Our target is a post-transcriptional regulator from Paenibacillus, or possibly one domain of it: MAFLPMYQRLAELWTVMQRRQLTDNEKTEMDQCLKLNAKLCWDMAYLENISLMASITADVEWQHEICQEIESLQLGQDKKPGR

We start from this antibody Fv: VH: EVQLVESGGGLVKPGGSLKLSCAASGFTFSNYYMSWVRQSPEKRLEWVAEVSQDGSDTYYPDTLTGRFTISRDNAKNTLYLEMTSLRSEDTAMYYCASSDYLREYWGQGTLVTVSA VL: DIVMTQSPSSLAVSVGEKVTMSCRSSQSIASRSGALNYLAWFQQKPGQSPKMLIYWADLLASGVPDRFTGSGSGTDFTLTISSVQAEDLAVYYCKQFYYLDTFGGGTKLEIK

Predicted structure:
Amino acid sequence: MAFLPMYQRLAELWTVMQRRQLTDNEKTEMDQCLKLNAKLCWDMAYLENISLMASITADVEWQHEICQEIESLQLGQDKKPGR
Amino acid sequence: EVQLVESGGGLVKPGGSLKLSCAASGFTFSNYYMSWVRQSPEKRLEWVAEVSQDGSDTYYPDTLTGRFTISRDNAKNTLYLEMTSLRSEDTAMYYCASSDYLREYWGQGTLVTVSA
Amino acid sequence: DIVMTQSPSSLAVSVGEKVTMSCRSSQSIASRSGALNYLAWFQQKPGQSPKMLIYWADLLASGVPDRFTGSGSGTDFTLTISSVQAEDLAVYYCKQFYYLDTFGGGTKLEIK
């Protein structure tokens, strides 16, 4: 799962909220995690939209490139050389 | 409390080799990308190597490929950097860094001096 | 290589003044949609190791004062300190992590 530490931190903070108020630092952490998640969701939605456009073409290479980008984003592989 | 403690630095002659270690604690080591970053005497920062969470993928700048090898041992919570064919321009403070998507932790560094 | 260029190389200000510094990349370090910008800002105080201030161009790292703000996208990025404090004496570096991380040359901030 891509960005697993972000999701784990959100789960931890949500669990804390069930027992007490978050500190100011914890509120900031939750806000930053939600903002990062929003960025990821926006990127994924964009890729899914252009994947739909690619699926109605005969351009198999473009379809393959979009699939690779979606997989890379899901796995968190944004630094690999030659991939 | 997150801690990263580098060791293995020292004085070495040109052409020599060193192996640096970084002991990690206070976080789930296997969830984090690990990297080495060096800082020259002129205070320029240069990323040196990175290894994926499970150790299966490694990355290096083109100028250092073949001389430096990064590895990790997740059972020991330890990151390594093997440096070979050392040159005077490799003289630097070597930092271990641990990254998640919200923050990055750095050790205090270990000094490597390459001098005749 | 993605070259990161910081400006100015140094500046001196008084406590309470607003400071803005620039980081520019030689190519885009944004995701295809533009939502993810692969840039981080670091602070290095004298005698200390670097500390991350901003991640993903505009996300404040935990424990960092909110007087620090990151902004920008694509190739042009800005770090702003809204009201400089004496403890902000440091060198500030940007780093791209889009492809094979590279750092800028740094901006040295001095307090008058």

I'll call the heavy chain HC and the light chain LC, numbering each sequentially from its first residue. Residues without either label belong to the target. Every structure and outcome you'll hear about is a computational estimate, with nothing measured at the bench.

The site is largely helical. In the starting model, the LC's CDR-L1 lies along Lys39, Leu40, Asp43 and Tyr46 and reaches across to Glu69. CDR-L2 covers Gln32, Lys35 and Leu36 and makes a salt bridge to Lys39, while the HC's CDR-H3 meets Phe3 and Pro5 near the N-terminus. Each step mutates the working design, meaning the best one so far, and is compared with it.

We begin with LC R32W and LC S62F, which together make the antibody less likely to bind, by the model. LC Arg32, in CDR-L1, rests against Tyr46 and forms a salt bridge with Glu69. Tryptophan spreads further, onto Leu47, Ile50, Glu65 and Ile66, but gives up the charge pair. In CDR-L2, LC Phe62 lies against Glu29 as the serine did. Perhaps the extra surface cannot repay the lost salt bridge, though either mutation could be responsible.

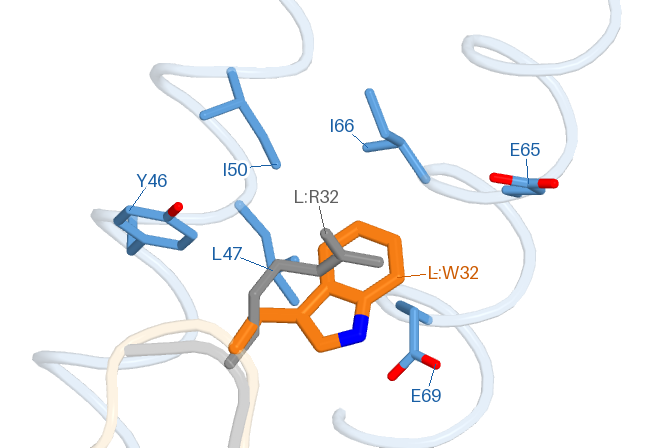
LC R32W near Tyr46, Leu47, Ile50 and Glu69, with the old side chain in gray, the new one in orange and target residues in blue. These views use one predicted model apiece and draw its polar contacts as dashes; only those that persist from model to model count as bonds in the text.

Next come LC S31T and LC F97V, and the model finds binding far less likely. LC Ser31 hydrogen-bonds to Asp43, whereas LC Phe97, in CDR-L3, has no persistent contact with the target. The variant cannot be placed reliably, so we have no new contacts to read and cannot divide the blame.

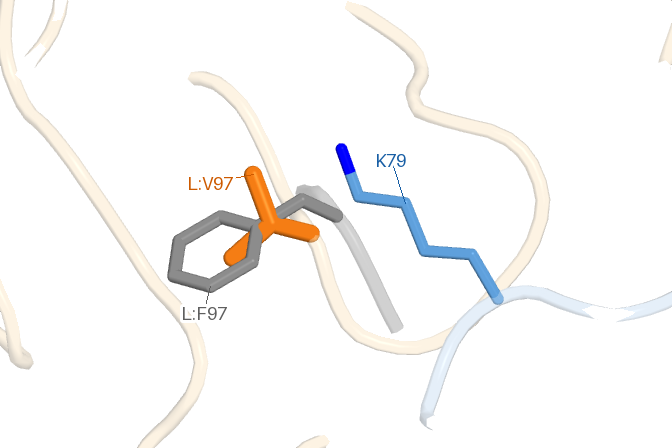
LC F97V near Lys79, with the variant overlaid on the earlier design's pose.

LC F97D, on its own, also leaves the antibody far less likely to bind in the model, again without a dependable pose. So this position matters even without a steady contact. My inference is that the ring supports the surrounding loops, a job that neither a charged aspartate nor a small valine would do well.

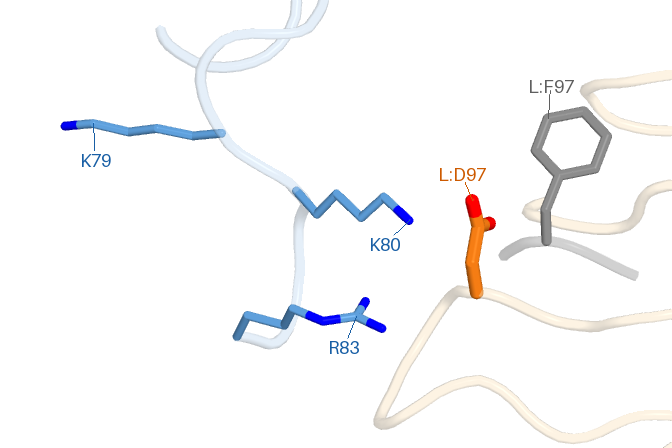
LC F97D with Lys79, Lys80 and Arg83.

Now take LC S33Y with LC Y38R, both in CDR-L1. The model rates this pair less likely to bind. LC Ser33 sits against Tyr46 and hydrogen-bonds to Asp43, while LC Tyr38 has no stable partner on the target. Tyrosine might crowd the serine's place, or arginine might unsettle the loop, but the pose is too uncertain to tell.

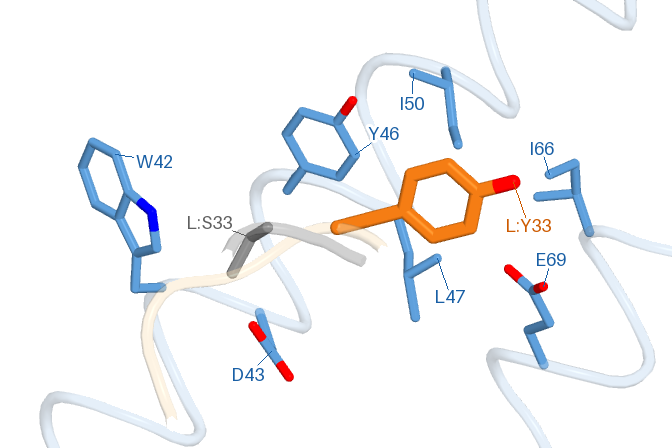
LC S33Y among Trp42, Asp43, Tyr46 and Leu47, with the variant overlaid on the earlier design's pose.

Over in CDR-H1, HC Y33S lowers the modelled likelihood of binding. Neither the tyrosine nor the serine holds a steady contact here, so the contacts don't explain the loss. We are still working from the starting antibody.

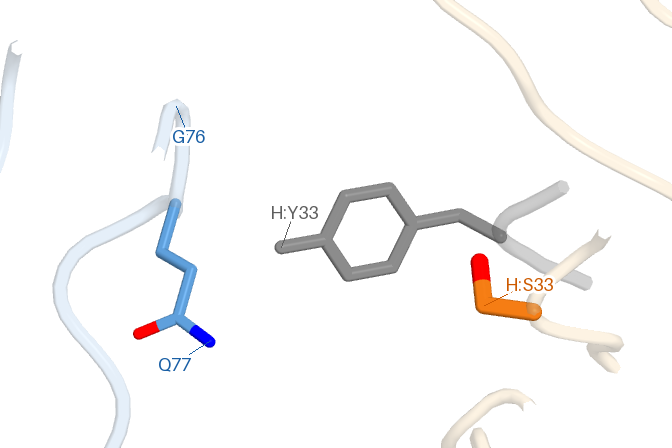
HC Y33S beside Gly76 and Gln77.

With LC S31T and LC A35R, the antibody becomes more likely to bind, by the model. LC Thr31 preserves the hydrogen bond to Asp43. LC Ala35 lay against Lys39; the longer arginine reaches Trp42 and forms a salt bridge with Asp43. Elsewhere, HC Tyr33 and HC Tyr101 pick up Gln77 and Gly76 in the target's C-terminal tail, and Gln32 trades HC Leu102 and LC Leu59 for LC Leu60. Fuller coverage around Asp43 is a plausible explanation, although neither mutation is tested alone. Both go into the working design.

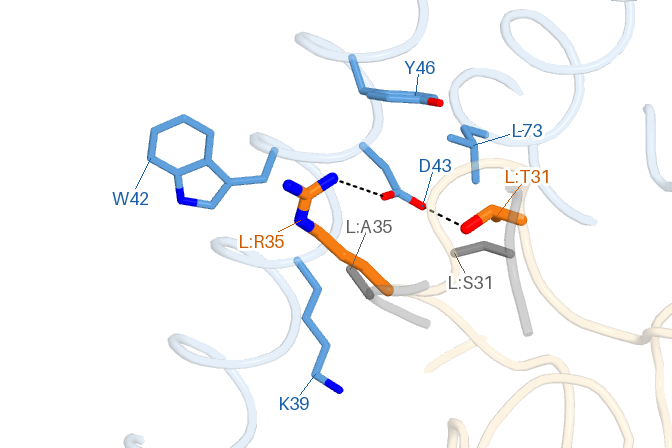
LC A35R and LC S31T with Lys39, Trp42, Asp43, Tyr46 and Leu73.

From there, LC S33G makes binding more likely again in the model. The serine's hydrogen bond to Asp43 disappears, and glycine only grazes Asp43 and Tyr46. But look at the neighbours: LC Thr31 now reaches Leu73, LC Arg32 meets Leu47 and LC Arg35 lies against Lys39, though LC Leu36 slips off Asp43. Glycine takes little room and allows unusual backbone angles, so it may let the loop settle against the helices. We keep it.

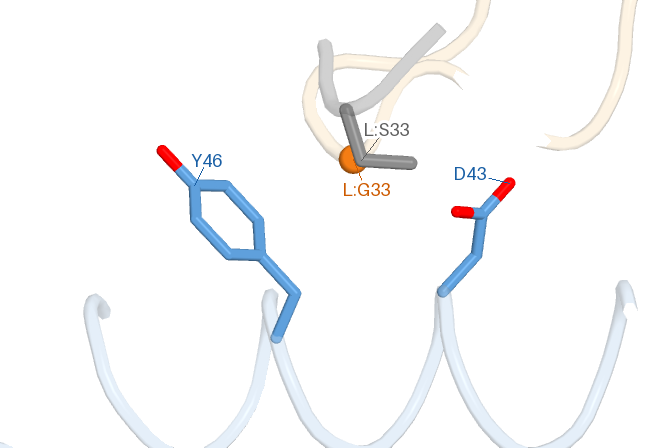
LC S33G next to Asp43 and Tyr46.

Then LC R35F leaves the antibody about as likely to bind as before, by the model. Phenylalanine loses the salt bridge with Asp43 and a backbone hydrogen bond to Lys39. It still covers Lys39, Trp42 and Asp43 and retains the backbone hydrogen bond to Asp43, while LC Thr31, LC Gly34 and LC Leu36 close in on that aspartate. Apparently the positive charge is replaceable. With nothing gained, arginine stays.

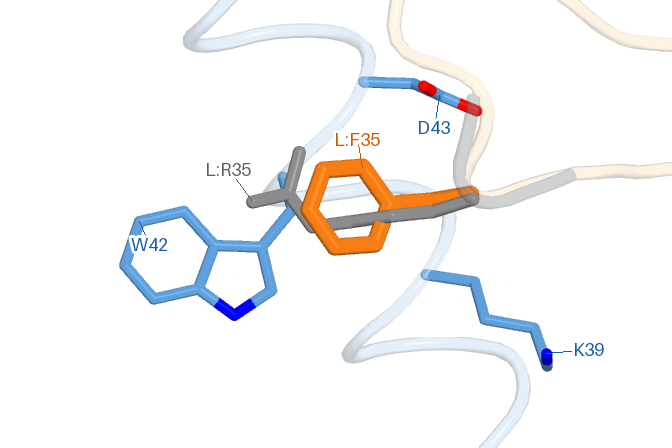
LC R35F with Lys39, Trp42 and Asp43.

Combine LC R35K with LC D101G, and the model judges binding far less likely. The antibody adopts a different pose, in which neither new residue keeps a steady contact. LC Asp101, in CDR-L3, had only brushed Lys80. Since position 35 tolerates phenylalanine, I suspect the loss of that aspartate, which could be shaping its loop or attracting the basic tail, but this pair cannot clear the lysine.

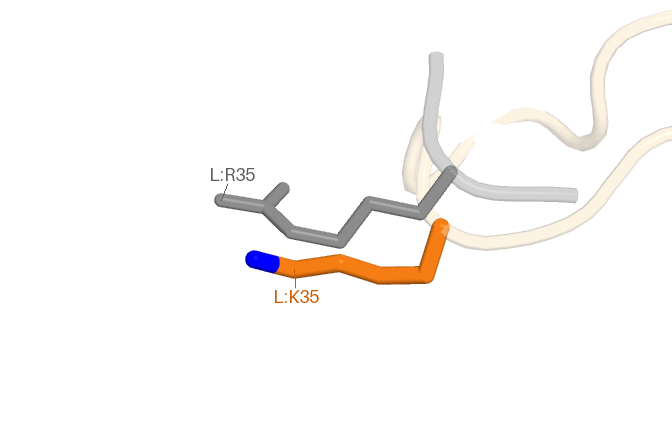
LC R35K, with the old antibody overlaid on the new pose and no target residue close enough to draw.

For HC E50R plus LC T31Q, the modelled chance of binding drops sharply, and no trustworthy pose emerges. HC Glu50, in CDR-H2, was just within reach of Arg83, so arginine would put positive charge beside a positive tail. LC Thr31 hydrogen-bonded to Asp43 and touched Leu73, and glutamine may be too long for that fit. Either could account for the result.

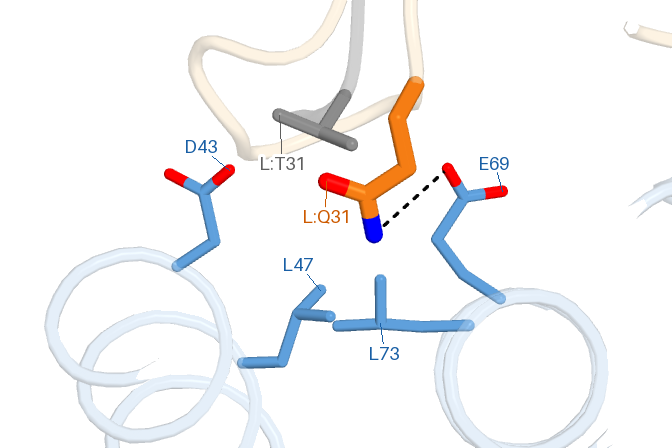
LC T31Q with Asp43, Leu47, Glu69 and Leu73.

LC R35I makes no real difference to how likely the model thinks binding is. Isoleucine gives up Trp42 and the salt bridge but holds on to Lys39 and the backbone hydrogen bond to Asp43. Again its neighbours gather around Asp43, while LC Ser62 loses a hydrogen bond to Glu29. Quite different side chains thus serve equally well, which suggests that the seating of the loop matters more than this charge. We stay with arginine.

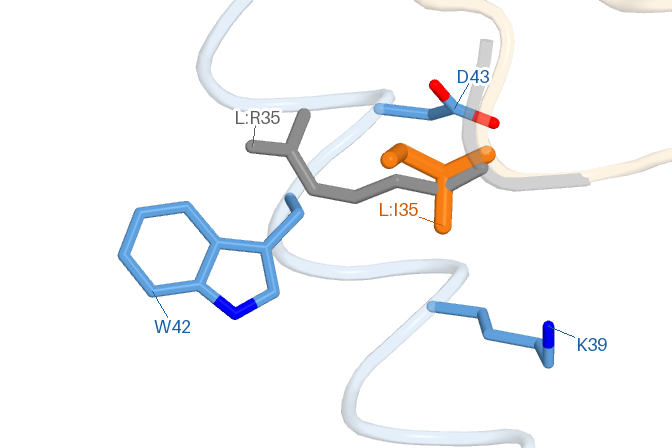
LC R35I with Lys39, Trp42 and Asp43.

Now two heavy-chain mutations, HC Y59R and HC S99F, and by the model the antibody is more likely to bind. In CDR-H2, HC Tyr59 hardly met Arg83, whereas arginine lies against it despite their like charges. In CDR-H3, HC Ser99 had no steady contact, and HC Phe99 makes a backbone hydrogen bond to Gln77, perhaps because the ring repositions the loop. HC Arg103 also comes close to Arg9, another like-charge pairing. A closer hold on the tail may outweigh these repulsions, but we can't credit either mutation separately. Both join the working design.

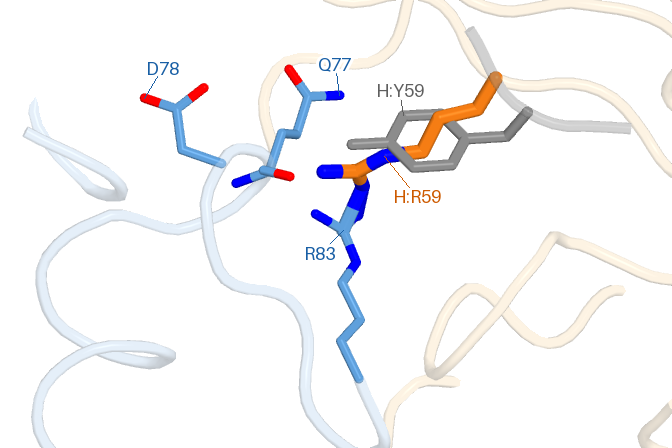
HC Y59R with Gln77, Asp78 and Arg83.

LC Y38F together with LC F97L gives an antibody that the model considers far less likely to bind. In the working design, LC Tyr38 now rests on Pro81, and LC Phe97 just brushes Lys80. Both substitutions look conservative, yet the variant has no reliable pose. We have now tried valine, aspartate and leucine at LC 97, though only aspartate by itself.

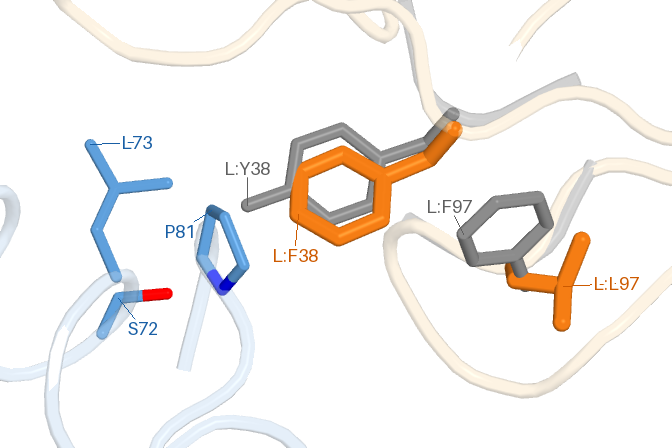
LC Y38F and LC F97L with Ser72, Leu73 and Pro81, the variant overlaid on the earlier design's pose.

Next, HC R103E and LC L59S: far less likely to bind, says the model. You might expect glutamate to relieve the repulsion between HC Arg103 and Arg9. However, serine also removes the hydrophobic contact of LC Leu59 with Lys35 and Leu36. The pose is unresolved, so we can't tell whether the charge reversal is harmful or is masked by the loss of the leucine.

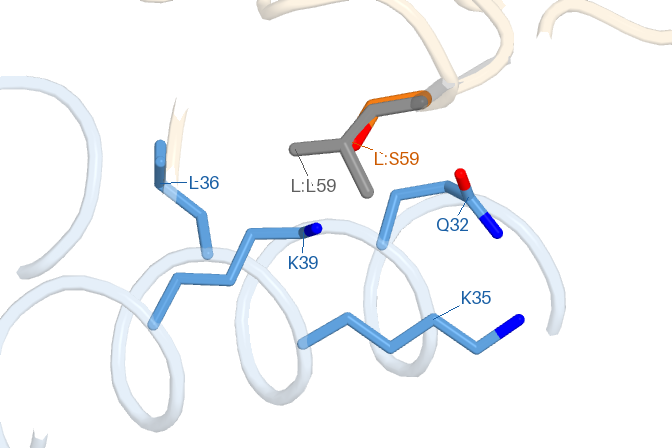
LC L59S with Gln32, Lys35, Leu36 and Lys39, the variant overlaid on the earlier design's pose.

LC Y38F alone is enough to make binding far less likely in the model. Only a hydroxyl is removed, yet the pose shifts and the Pro81 contact goes. HC Tyr33 loses Gln77 and Asp78, and HC Arg59 moves away from Arg83. The hydroxyl seems to help hold the arrangement that receives the tail, although the contacts reveal no hydrogen-bond partner for it on the target.

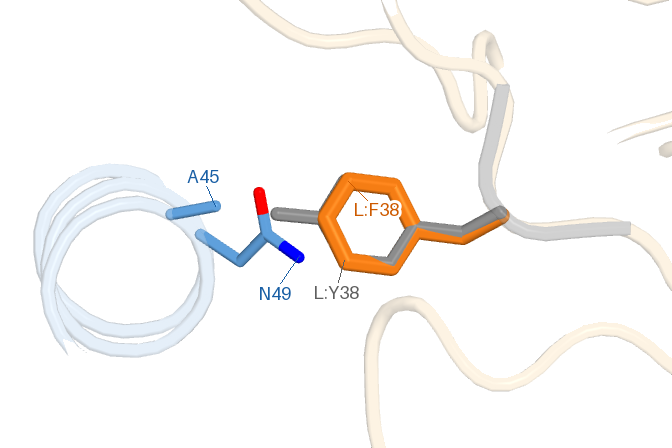
LC Y38F with Ala45 and Asn49, the old antibody overlaid on the new pose.

With HC D100L, in CDR-H3, the model's likelihood of binding falls steeply. The aspartate lies against Pro5, and leucine might seem a natural partner for proline, but it makes no lasting contact. The pose shifts, parting HC Arg59 from Arg83 and HC Phe99 from Gln77. The aspartate's short, polar side chain may be needed to maintain the loop's shape.

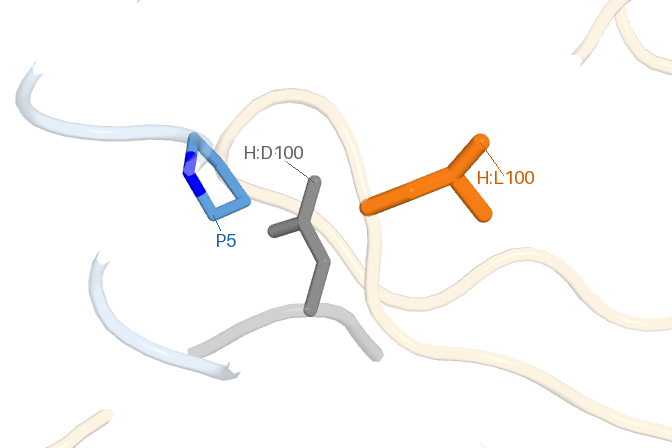
HC D100L beside Pro5.

Put LC G33S with LC Y38E, and the antibody is far less likely to bind, by the model. Serine recovers its hydrogen bond to Asp43 and its contact with Tyr46, but glutamate fails to hold Pro81, and HC Tyr33, HC Phe99 and HC Tyr101 all lose Gln77. Both positions have already proved sensitive to single mutations, so both probably contribute. Notice that the tail contacts suffer again when LC Tyr38 is replaced.

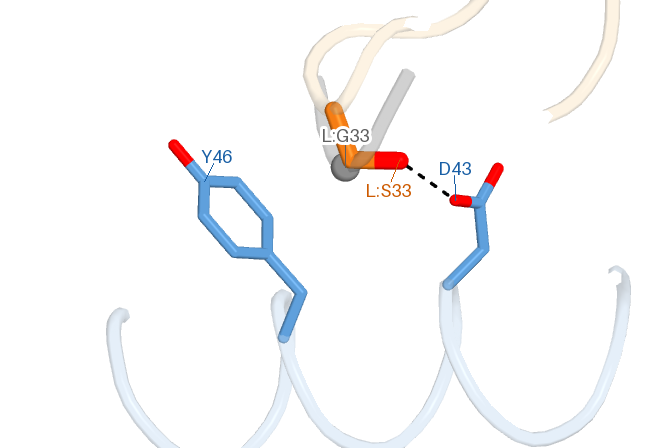
LC G33S next to Asp43 and Tyr46.

In CDR-L2, LC D58S and LC L59Y come out of the model far less likely to bind. LC Ser58 scarcely reaches Lys39, where aspartate made a salt bridge. LC Tyr59 keeps the leucine's contacts, adds Gln32 and hydrogen-bonds to Lys39. Meanwhile, the HC loses contacts with Gly76 and Gln77. The new hydrogen bond may be a poor substitute for the charge pair, or the larger ring may nudge the antibody away from the tail.

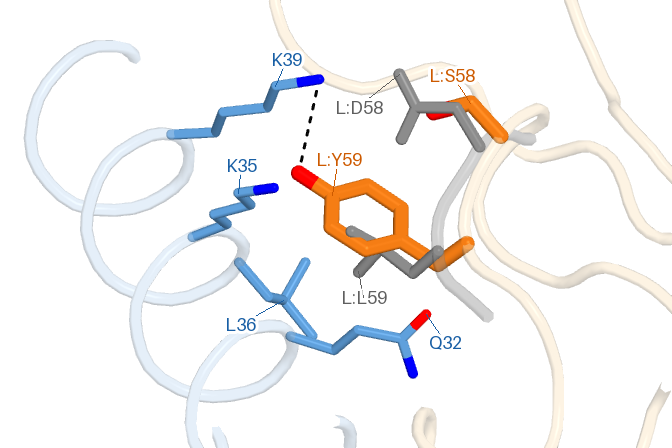
LC L59Y and LC D58S with Gln32, Lys35, Leu36 and Lys39.

The best design overall therefore carries LC S31T, LC S33G, LC A35R, HC Y59R and HC S99F. The model finds it far more likely to bind than the starting antibody and is confident in its interface.

Here is its sequence: VH: EVQLVESGGGLVKPGGSLKLSCAASGFTFSNYYMSWVRQSPEKRLEWVAEVSQDGSDTRYPDTLTGRFTISRDNAKNTLYLEMTSLRSEDTAMYYCASFDYLREYWGQGTLVTVSA VL: DIVMTQSPSSLAVSVGEKVTMSCRSSQSIATRGGRLNYLAWFQQKPGQSPKMLIYWADLLASGVPDRFTGSGSGTDFTLTISSVQAEDLAVYYCKQFYYLDTFGGGTKLEIK

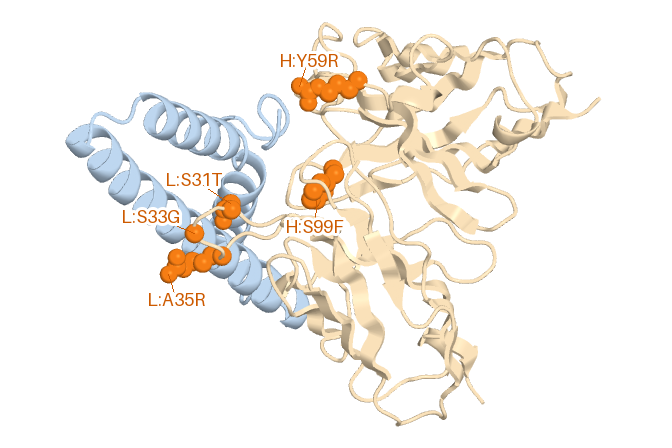
The whole final complex, with the target in pale blue, the antibody in pale orange and the side chains that differ from the start as orange spheres.

So what does this target want? On the helices, the predictions favor a CDR-L1 seated closely around Asp43, with a small hydroxyl-bearing residue at LC 31 and glycine at LC 33. LC 35 accepts arginine, phenylalanine or isoleucine lying along Lys39 and Asp43. The favored design also keeps LC Arg32 paired with Glu65 and Glu69, LC Asp58 paired with Lys39, and hydrophobic LC Leu59 against Leu36, although each was changed only alongside another mutation.

The predictions also favor holding both ends of the target. HC Asp100 meets Pro5, and the aromatic HC Tyr101 spans Phe3 and Gln77. Along the tail, HC Tyr33 meets Gln77 and Asp78, the backbone of HC Phe99 bonds to Gln77, LC Tyr38 rests on Pro81, and HC Arg59 lies against Arg83. Acidic HC Glu50 and LC Asp101 pair with Lys80.

They argue against removing the hydroxyl of LC Tyr38, putting leucine at HC 100, or stripping the rings from LC Phe97 and HC Tyr33, however modest their contacts first appear. And they counsel caution with bulky aromatics that come at the price of a salt bridge: on this target, extra local contact does not by itself make predicted binding more likely.